# Mutating a nanobody against the nucleotidase CysQ

The starting design is a 120-residue nanobody (VHH) modelled against CysQ, a 3'(2'),5'-bisphosphate nucleotidase from Acuticoccus. All structures and binding effects described here are computed, not measured.

Target sequence: MAADDVARDTALLVEAVRTAGTLARRFFDGDVKSWMKDDASPVSEADIAVDQRLSEILRAARPGYGWLSEELGFAGEGMRTFVVDPIDGTRAFLRKERAWSVVAAVVERGRPVAAAVFEPMRDACYTATVGTGAFRNGERLHVSMRTSLDGAQVALPGPLYRDGGFREAGVERCKWIPSLALRLARVGEGRIDGCVTKQGPHHWDLAAADLIVHEAGGTLTTLTGTVLRYDTDATSHGPAVAGPLGLVDALRRLAVAHESRAA

Starting nanobody: EVQLVESGGGVVQPGGSLRLSCAASGFTFSSHYMYWYRQAAGIERELIARIGFEGRADYVDSVKGRFTISRDNSENTMYLQMNSLRAEDTGLYYCAKPDRYSREPLGAIWGQGTLVTVSS

Predicted starting complex, target first:
């Protein structure tokens, strides 16, 4: 595939997430119907409608790409796969809280090559194309220069903050942002310094934001320091760490030490 | 195969200058952020400077105004000009880039380093 196709993929993702985000906003501003699944978990009509709209746009434009999304599941295989979260932060969405996003990526050989994360309530579209940088509404992004834990603004789980040595190291825990993609996008902006995830995020929660952080000069890694892969059959991931290189190493060491004690 | 090779280290008096180079191969240099780190004996590596795609340079406070990072994309080389050197600048200087393909632990690919000694 030519490099031009990846740049066109990013433009396609932006069009798709903005269109789907407008649809999601109409549900957000009005009444949203929900129903129960077999396991008694709720799902909303917005999640389904947004996922379907994204599928219509993206698969029509790239019929040879594979598909993976939270609500529509896995469909087809190809050199490249769309990886989509129609509404990241669904619980916040249903509570009429503003911090949710529409998320799409193109994954090639297990790594994201094009990404868009759209936050409709702020009209903020985060983008990245491999090798060209990360942007928010056309402005280039850079992760922070933070290297020390003391004073670092980090998004991380409360129990880890309290019990994992982060508070003692002087880390300042960020206010909760329900959308994981938006937490990571804020790392890419340099608005917060880092992020530590809990166990359980899926390919669709991570792939787009992974590229945004990386193209902003940072990294997102496992606790062993390797980058994540998004082409495995198991779609969930263990804890991950994001930020500038120096800070990620420090955050990772604390998280690893905590996991060793929690055995 | 990605390789980063530092050079230009040496012994210098306080107040002196050195220019370090990082020669890169095995990847599209012009499309990557590049970093300089240093490591004093018995201390963890510390970030000192980075340079982005368009040449935007960022520095930690301890080296601002004394060090200048630059890149020459046609030569696949990053530089660190170090002026007004101090004893605390002594250490092993590494270049690094973020890892996109899980080739190395720690999320980055590193050079082997070049030694800078600031002593009278």
């Amino acid at each position: 595939m030519a490099a031009d196709d990846v740049a066109r993929d990013t433009a396609l993702l932006v069009e798709a997430v903005r269109t789907a985000g407008t649809l999601a906003r109409r549900f957000f501003d009005g009444d949203v119907k929900s129903w129960m699944k077999d396991d008694a978990s709720p799902v909303s009509e917005a999640d389904i409608a947004v996922d379907q709209r994204l599928s219509e746009i993206l698969r029509a434009a790239r019929p040879g790409y594979g598909w993976l999304s939270e609500e529509l599941g896995f469909a087809g295989e190809g050199m490249r796969t769309f990886v989509v979260d129609p509404i990241d932060g669904t619980r916040a969405f249903l509570r009429k809280e503003r911090a949710w996003s529409v998320v799409a990526a193109v994954v090639e050989r297990g790594r994201p090559v094009a990404a868009a994360v759209f936050e409709p309530m702020r009209d903020a579209c985060y983008t990245a194309t491999v090798g060209t940088g990360a942007f928010r509404n056309g402005e280039r992004l850079h992760v922070s220069m933070r290297t020390s834990l003391d004073g670092a603004q980090v998004a991380l789980p409360g129990p880890l903050y309290r019990d994992g040595g982060f508070r003692e190291a002087g880390v300042e825990r960020c206010k909760w942002i329900p959308s994981l993609a938006l937490r990571l996008a804020r790392v890419g902006e340099g608005r917060i310094d880092g992020c530590v995830t809990k166990q359980g995020p899926h390919h669709w929660d991570l792939a787009a934001a992974d590229l945004i952080v990386h193209e902003a000069g940072g990294t997102l890694t496992t606790l062993t320091g390797t980058v994540l892969r998004y082409d495995t059959d198991a779609t969930s991931h263990g804890p991950a760490v994001a930020g500038p290189l120096g800070l990620v190493d420090a955050l990772r060491r604390l998280a690893v030490a905590h996991e060793s004690r929690a055995a | 195969e990605v390789q980063l090779v530092e050079s230009g280290g040496g012994v210098v008096q306080p107040g002196g200058s050195l220019r370090l180079s990082c020669a890169a191969s095995g990847f599209t240099f012009s499309s990557h952020y590049m970093y300089w780190y240093r490591q004093a004996a018995g201390i963890e590596r510390e970030l000192i400077a980075r340079i982005g795609f368009e040449g935007r340079a960022d520095y930690v406070d301890s080296v601002k105004g004394r060090f200048t990072i630059s890149r020459d994309n046609s030569e696949n080389t990053m530089y660190l000009q170090m002026n007004s050197l101090r004893a605390e600048d002594t250490g092993l200087y590494y270049c690094a880039k973020p890892d996109r393909y899980s080739r190395e632990p720690l999320g980055a690919i590193w050079g082997q380093g070049t030694l800078v000694t600031v002593s009278s």

Residues are numbered sequentially along each chain, without an antibody numbering scheme.

The nanobody meets the target with all three CDR loops and part of its framework. CDR1 and CDR2 lie along the target loop from R140 to M145 and reach target G131. CDR3 extends from target R111, past the helix carrying H214 and E215, to G225 and L245. In the framework, L47 rests on target M145 and T147, and E44 forms a salt bridge with target R253. This design is the first running best.

## 1. S31N + R50L

Binder S31, in CDR1, rests against target G131. Binder R50, in CDR2, hydrogen-bonds to the backbone of target V143 and S144 and lies against V143 and M145. With both mutated, predicted binding is weaker, so the starting design stays.

N31 only grazes the target glycine, and L50 keeps just the methionine contact. Binder Y33 moves its hydrogen bond from the backbone of target L141 to that of V143. Losing the arginine's hydrogen bonds may be the cost, but this mutant alone cannot separate the mutations.

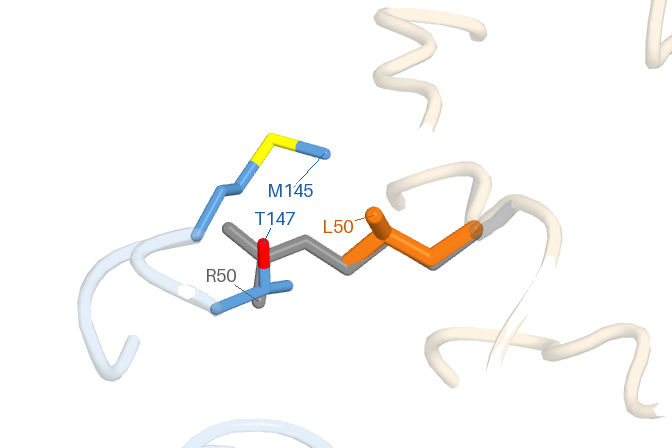
R50L beside target M145 and T147, with the old binder laid onto the new pose, the old side chain gray, the new one orange and target residues blue. Throughout, dashed lines are the polar contacts of just the one model drawn; the discussion ignores those that don't recur across predictions.

## 2. D58S

Serine replaces binder D58, a CDR2 residue that leans on target M145. The mutant comes out far behind in the prediction and is set aside.

No reliable binding pose emerges, so there are no new contacts to explain why such a small change matters here.

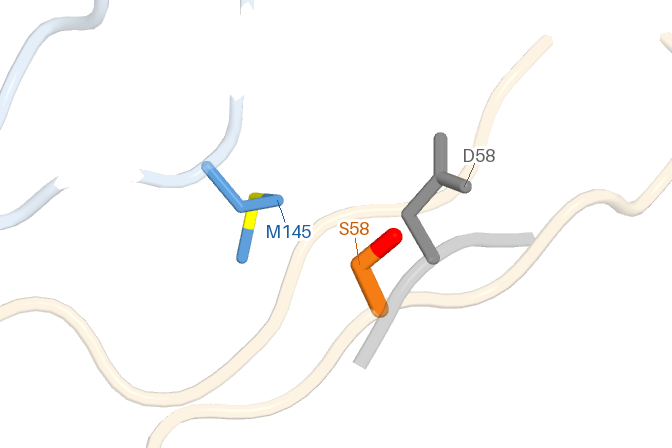
D58S with target M145.

## 3. R50L

Leucine now replaces binder R50 on its own, removing the group that hydrogen-bonds to the backbone of target V143 and S144. Predicted binding is much weaker than for the starting design.

The nanobody can no longer be placed with confidence. Leucine's side chain cannot donate hydrogen bonds, which suggests that the starting pose depends on those of the arginine.

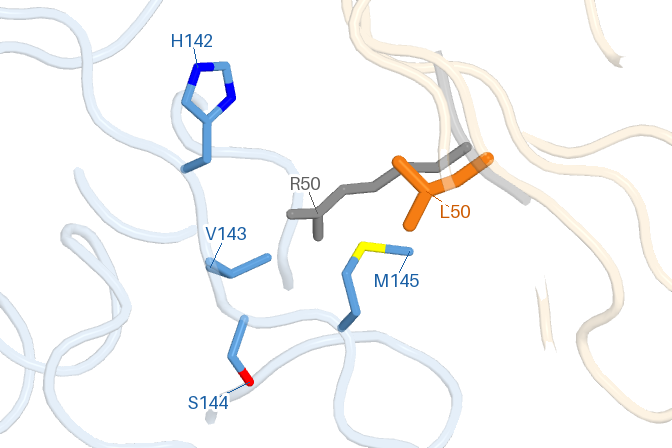
R50L with target H142, V143, S144 and M145.

## 4. R50Y

The same binder arginine, lying along target V143 to M145, becomes tyrosine. This is predicted to destabilize the complex greatly, and the starting design remains the running best.

The pose is again uncertain. A rigid ring with a hydroxyl probably cannot reproduce the way a flexible arginine reaches the loop's backbone.

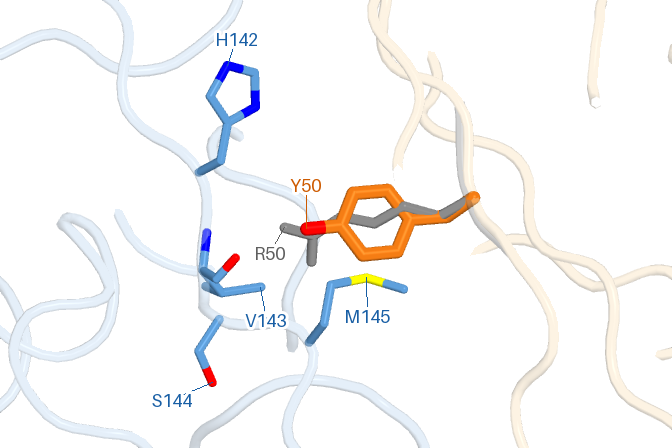
R50Y laid onto the earlier design's pose, with target H142, V143, S144 and M145.

## 5. R50L + R100I

This mutant pairs leucine at binder R50, beside the target's V143 to M145 stretch, with isoleucine at R100 in CDR3. R100 forms a salt bridge with target E215, contacts V130 and H214, and hydrogen-bonds through its backbone to R111. The pair is predicted to strengthen binding and becomes the running best.

The pose shifts. I100 gives up the salt bridge and nestles among target R111, P112, V130, L211 and H214, with its backbone bonded to R111 and H214. L50 touches target M145, while binder Y33 settles against V143 and M145 and bonds to the V143 backbone. Binder S31 draws away from target G131.

Since R50L alone falls far behind, R100I makes the difference when leucine is present, probably because a branched hydrocarbon suits this largely nonpolar patch. Whether R100I would help alone is untested.

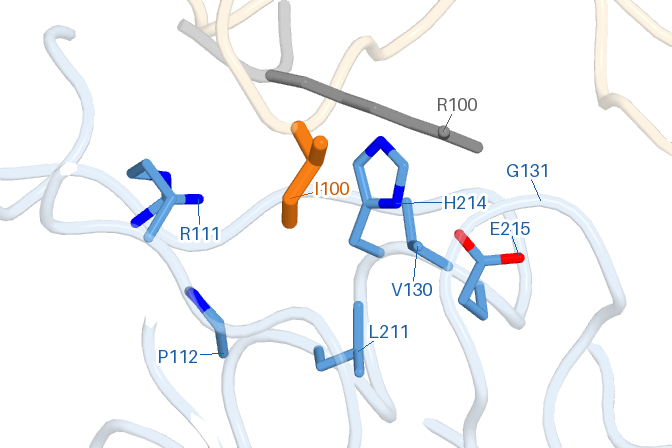
R100I among target R111, P112, V130, G131, L211, H214 and E215.

## 6. L106T

In the new running best, binder L106 in CDR3 lies against target L245 and D249, and its backbone hydrogen-bonds to T219 and G225. Threonine here is predicted to weaken binding sharply, so leucine stays.

The mutant yields no trustworthy pose. A shorter, more polar side chain may cover target L245 poorly, and its branching near the main chain may disturb those backbone bonds.

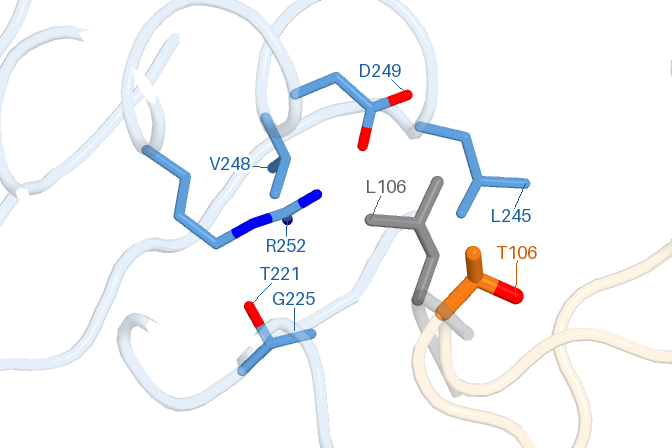
L106T with target T221, G225, L245, V248, D249 and R252.

## 7. F53K

Lysine replaces binder F53, whose ring in CDR2 now sits against target R140, H142 and A216. The mutant comes out behind in the prediction and is dropped.

K53 touches and hydrogen-bonds to target H142, but loses the ring's other contacts and brings a positive charge near R140. Binder Y33 also loses contact with target G217. Charge repulsion and reduced packing probably outweigh the new bond.

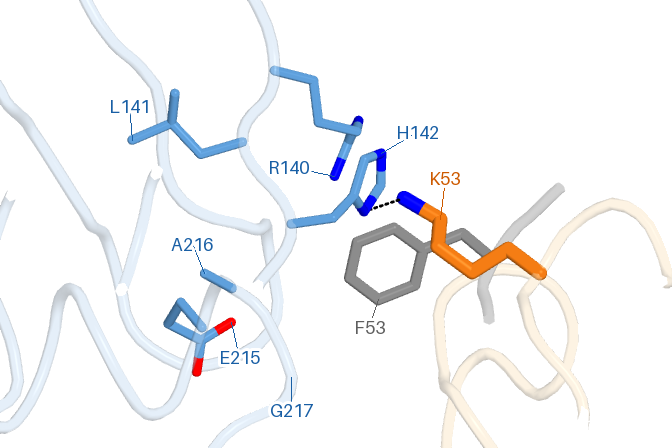
F53K with target R140, L141, H142, E215, A216 and G217.

## 8. P105L

Binder P105, in CDR3, only brushes target G225. With leucine in its place, predicted binding is weaker, and the running best is unchanged.

L105 makes only glancing contact with target T224, G225 and R252, so the contacts explain little. Proline restricts the backbone and may help hold the neighbouring binder L106 in position.

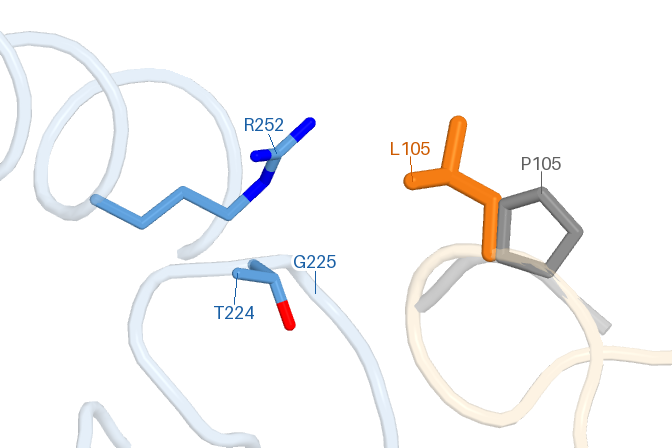
P105L near target T224, G225 and R252.

## 9. R103P

Binder R103, also in CDR3, sits close to another positive charge, target R229. Changing it to proline is predicted to destabilize the complex severely, so the arginine is kept.

The unfavorable charge pairing disappears, but P103 scarcely reaches target T226. Binder Y33 trades its packing against target V143 for A216, while binder P98 and L106 lose their contacts with target G218 and L245, respectively. Proline probably distorts the loop at a cost greater than any relief from repulsion.

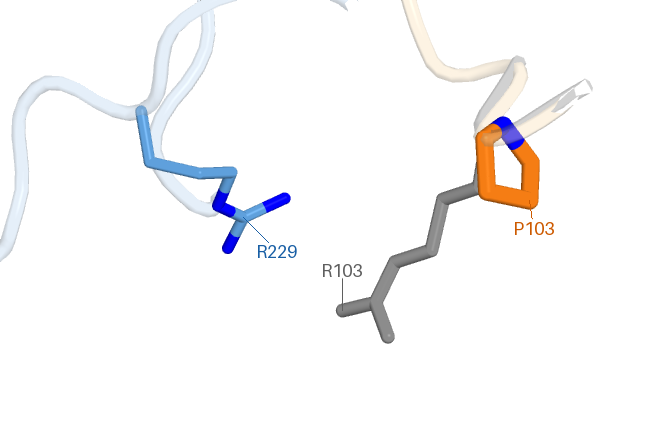
R103P with target R229.

## 10. R56W + D58L

Binder R56 and D58 in CDR2 both touch target M145, and here both become hydrophobic. Predicted binding is far weaker, and neither mutation is carried forward.

No dependable pose is found. Nonpolar side chains often suit methionine, but these may be too bulky or disturb CDR2. Their separate effects are unknown.

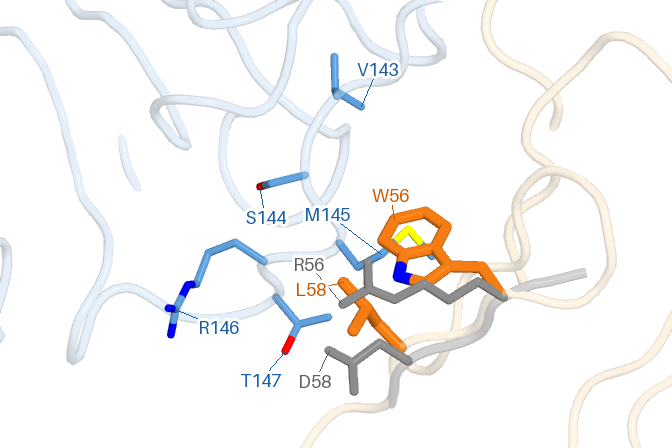
R56W + D58L laid onto the earlier design's pose, with target V143, S144, M145, R146 and T147.

## 11. S31N

In the running best, binder S31 is only just within reach of target G131 and R140. Asparagine here is predicted to stabilize the complex, and S31N joins R50L + R100I in the running best.

N31 hydrogen-bonds to the backbone of target G131 and to R140. Its longer amide side chain, both a donor and an acceptor, seems to span a gap that serine cannot. These bonds are absent in mutant 1, so they likely depend on the shifted pose.

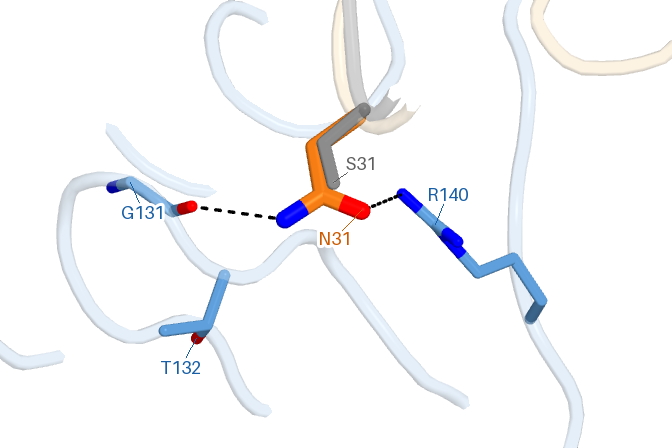
S31N with target G131, T132 and R140.

## 12. F53H

Histidine puts a smaller, more polar ring at binder F53, which contacts target R140, H142 and A216. The mutation is predicted to weaken binding, and phenylalanine stays.

H53 touches and hydrogen-bonds to target H142 but loses the other contacts. Binder N31 also loses its bond to target G131, and binder Y33 its packing against H142. As with lysine, a hydrogen bond appears to be a poor exchange for phenylalanine's broad contact.

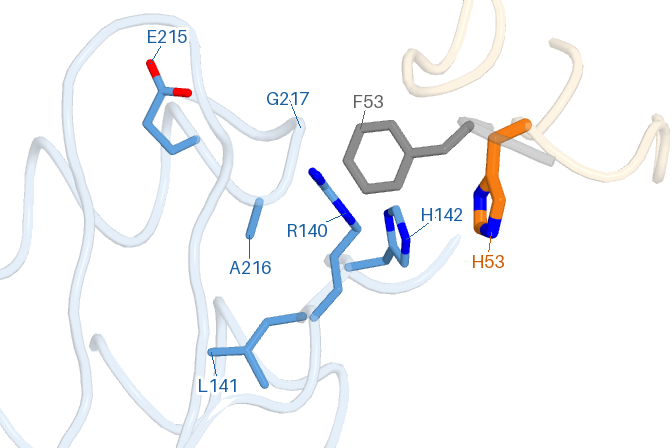
F53H with target R140, L141, H142, E215, A216 and G217.

## 13. D58S + I100F

Binder D58 rests on target M145, and binder I100 occupies the patch formed by target R111, P112, V130, L211 and H214. The double mutant comes out behind the running best in the prediction and is not kept.

S58 adds a hydrogen bond to the backbone of target M145, and F100 touches the same residues as isoleucine. Elsewhere, some contacts form, including a backbone bond between binder G107 and target G225, but binder Y35 and L106 lose their bonds to target G217 and T219, respectively. The larger ring may be nudging the interface out of alignment.

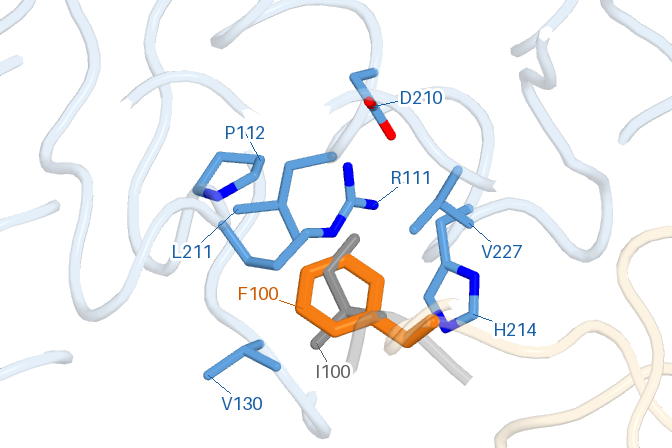
I100F among target R111, P112, V130, D210, L211, H214 and V227.

## 14. D58S

Binder D58, against target M145, becomes serine while I100 is left in place. Predicted binding is stronger, making this mutant the running best.

S58 keeps the contact with target M145 and hydrogen-bonds to its backbone, and binder Y101 gains a bond to target E108. A small, neutral hydroxyl plausibly approaches the backbone more easily than a carboxylate. The same mutation falls far behind in mutant 2, so its benefit seems to require the intervening changes. This result also points to I100F as the liability in mutant 13.

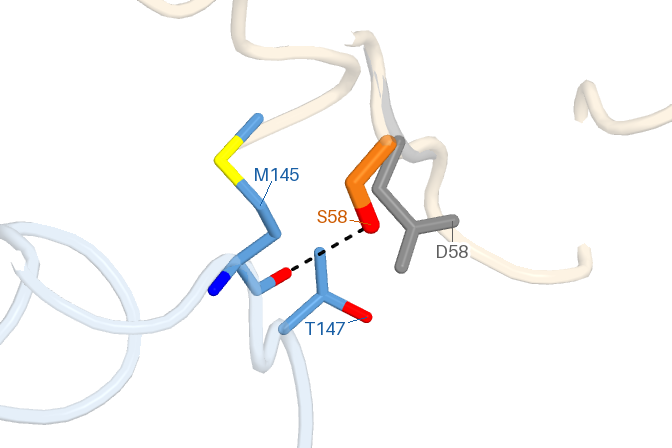
D58S with target M145 and T147.

## 15. L50R + Y101F

Binder L50, touching target M145, reverts to arginine. Binder Y101 in CDR3, which hydrogen-bonds to target E108 and R109 and lies against R109 and R111, loses its hydroxyl. The pair comes out far behind in the prediction, and the running best stands.

R50 regains its bonds to the backbone of target V143 and S144, but binder Y33 loses its hold on V143 and M145. F101 contacts target R109, R111 and V113 without tyrosine's hydrogen bonds. The missing hydroxyl, competition between R50 and Y33 for the target loop, or both could be responsible.

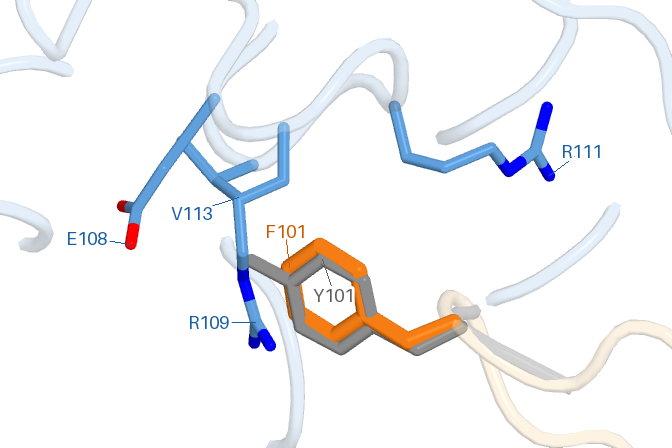
Y101F with target E108, R109, R111 and V113.

## What this target wants from a binder

The best design overall carries S31N + R50L + D58S + R100I. Its predicted binding is far stronger than that of the starting design, and its interface is modelled with confidence.

Final nanobody: EVQLVESGGGVVQPGGSLRLSCAASGFTFSNHYMYWYRQAAGIERELIALIGFEGRASYVDSVKGRFTISRDNSENTMYLQMNSLRAEDTGLYYCAKPDIYSREPLGAIWGQGTLVTVSS

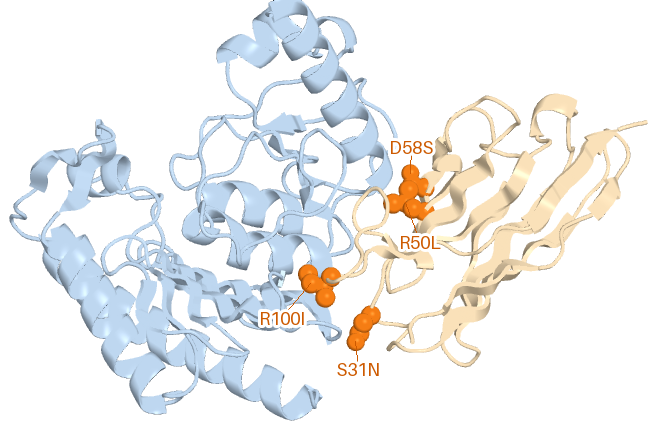
The whole final complex, with the target pale blue, the binder pale orange and the side chains that differ from the start as orange spheres.

In CDR3, the predictions favor a medium-sized nonpolar side chain at binder position 100, facing target P112, V130 and L211, where isoleucine does better than arginine or phenylalanine. They also favor leucine at binder position 106, against target L245. Binder Y101 bonds to target E108 and R109 and looks worth keeping, although it is never mutated alone.

Along the target loop from R140 to M145, the predictions favor close packing combined with hydrogen bonds to the backbone. On the binder, that means an amide at 31, a nonpolar aromatic ring at 53 and a small hydroxyl at 58. Leucine at 50 appears to leave room for Y33, but comes out ahead only alongside I100. Binder Y33, Y35, E44, L47 and P98 also support the modelled interface, with no alternatives tested.

The predictions disfavor lysine or histidine at binder position 53, threonine at 106, adding proline at 103 or replacing it with leucine at 105, and the bulky hydrophobic pair at 56 and 58. Tyrosine at 50 also fares poorly in the starting design. Such preferences can depend on the surrounding sequence: S31N, R50L and D58S each first appear in a mutant that falls behind, so a discarded mutation can deserve another try once the rest of the interface changes.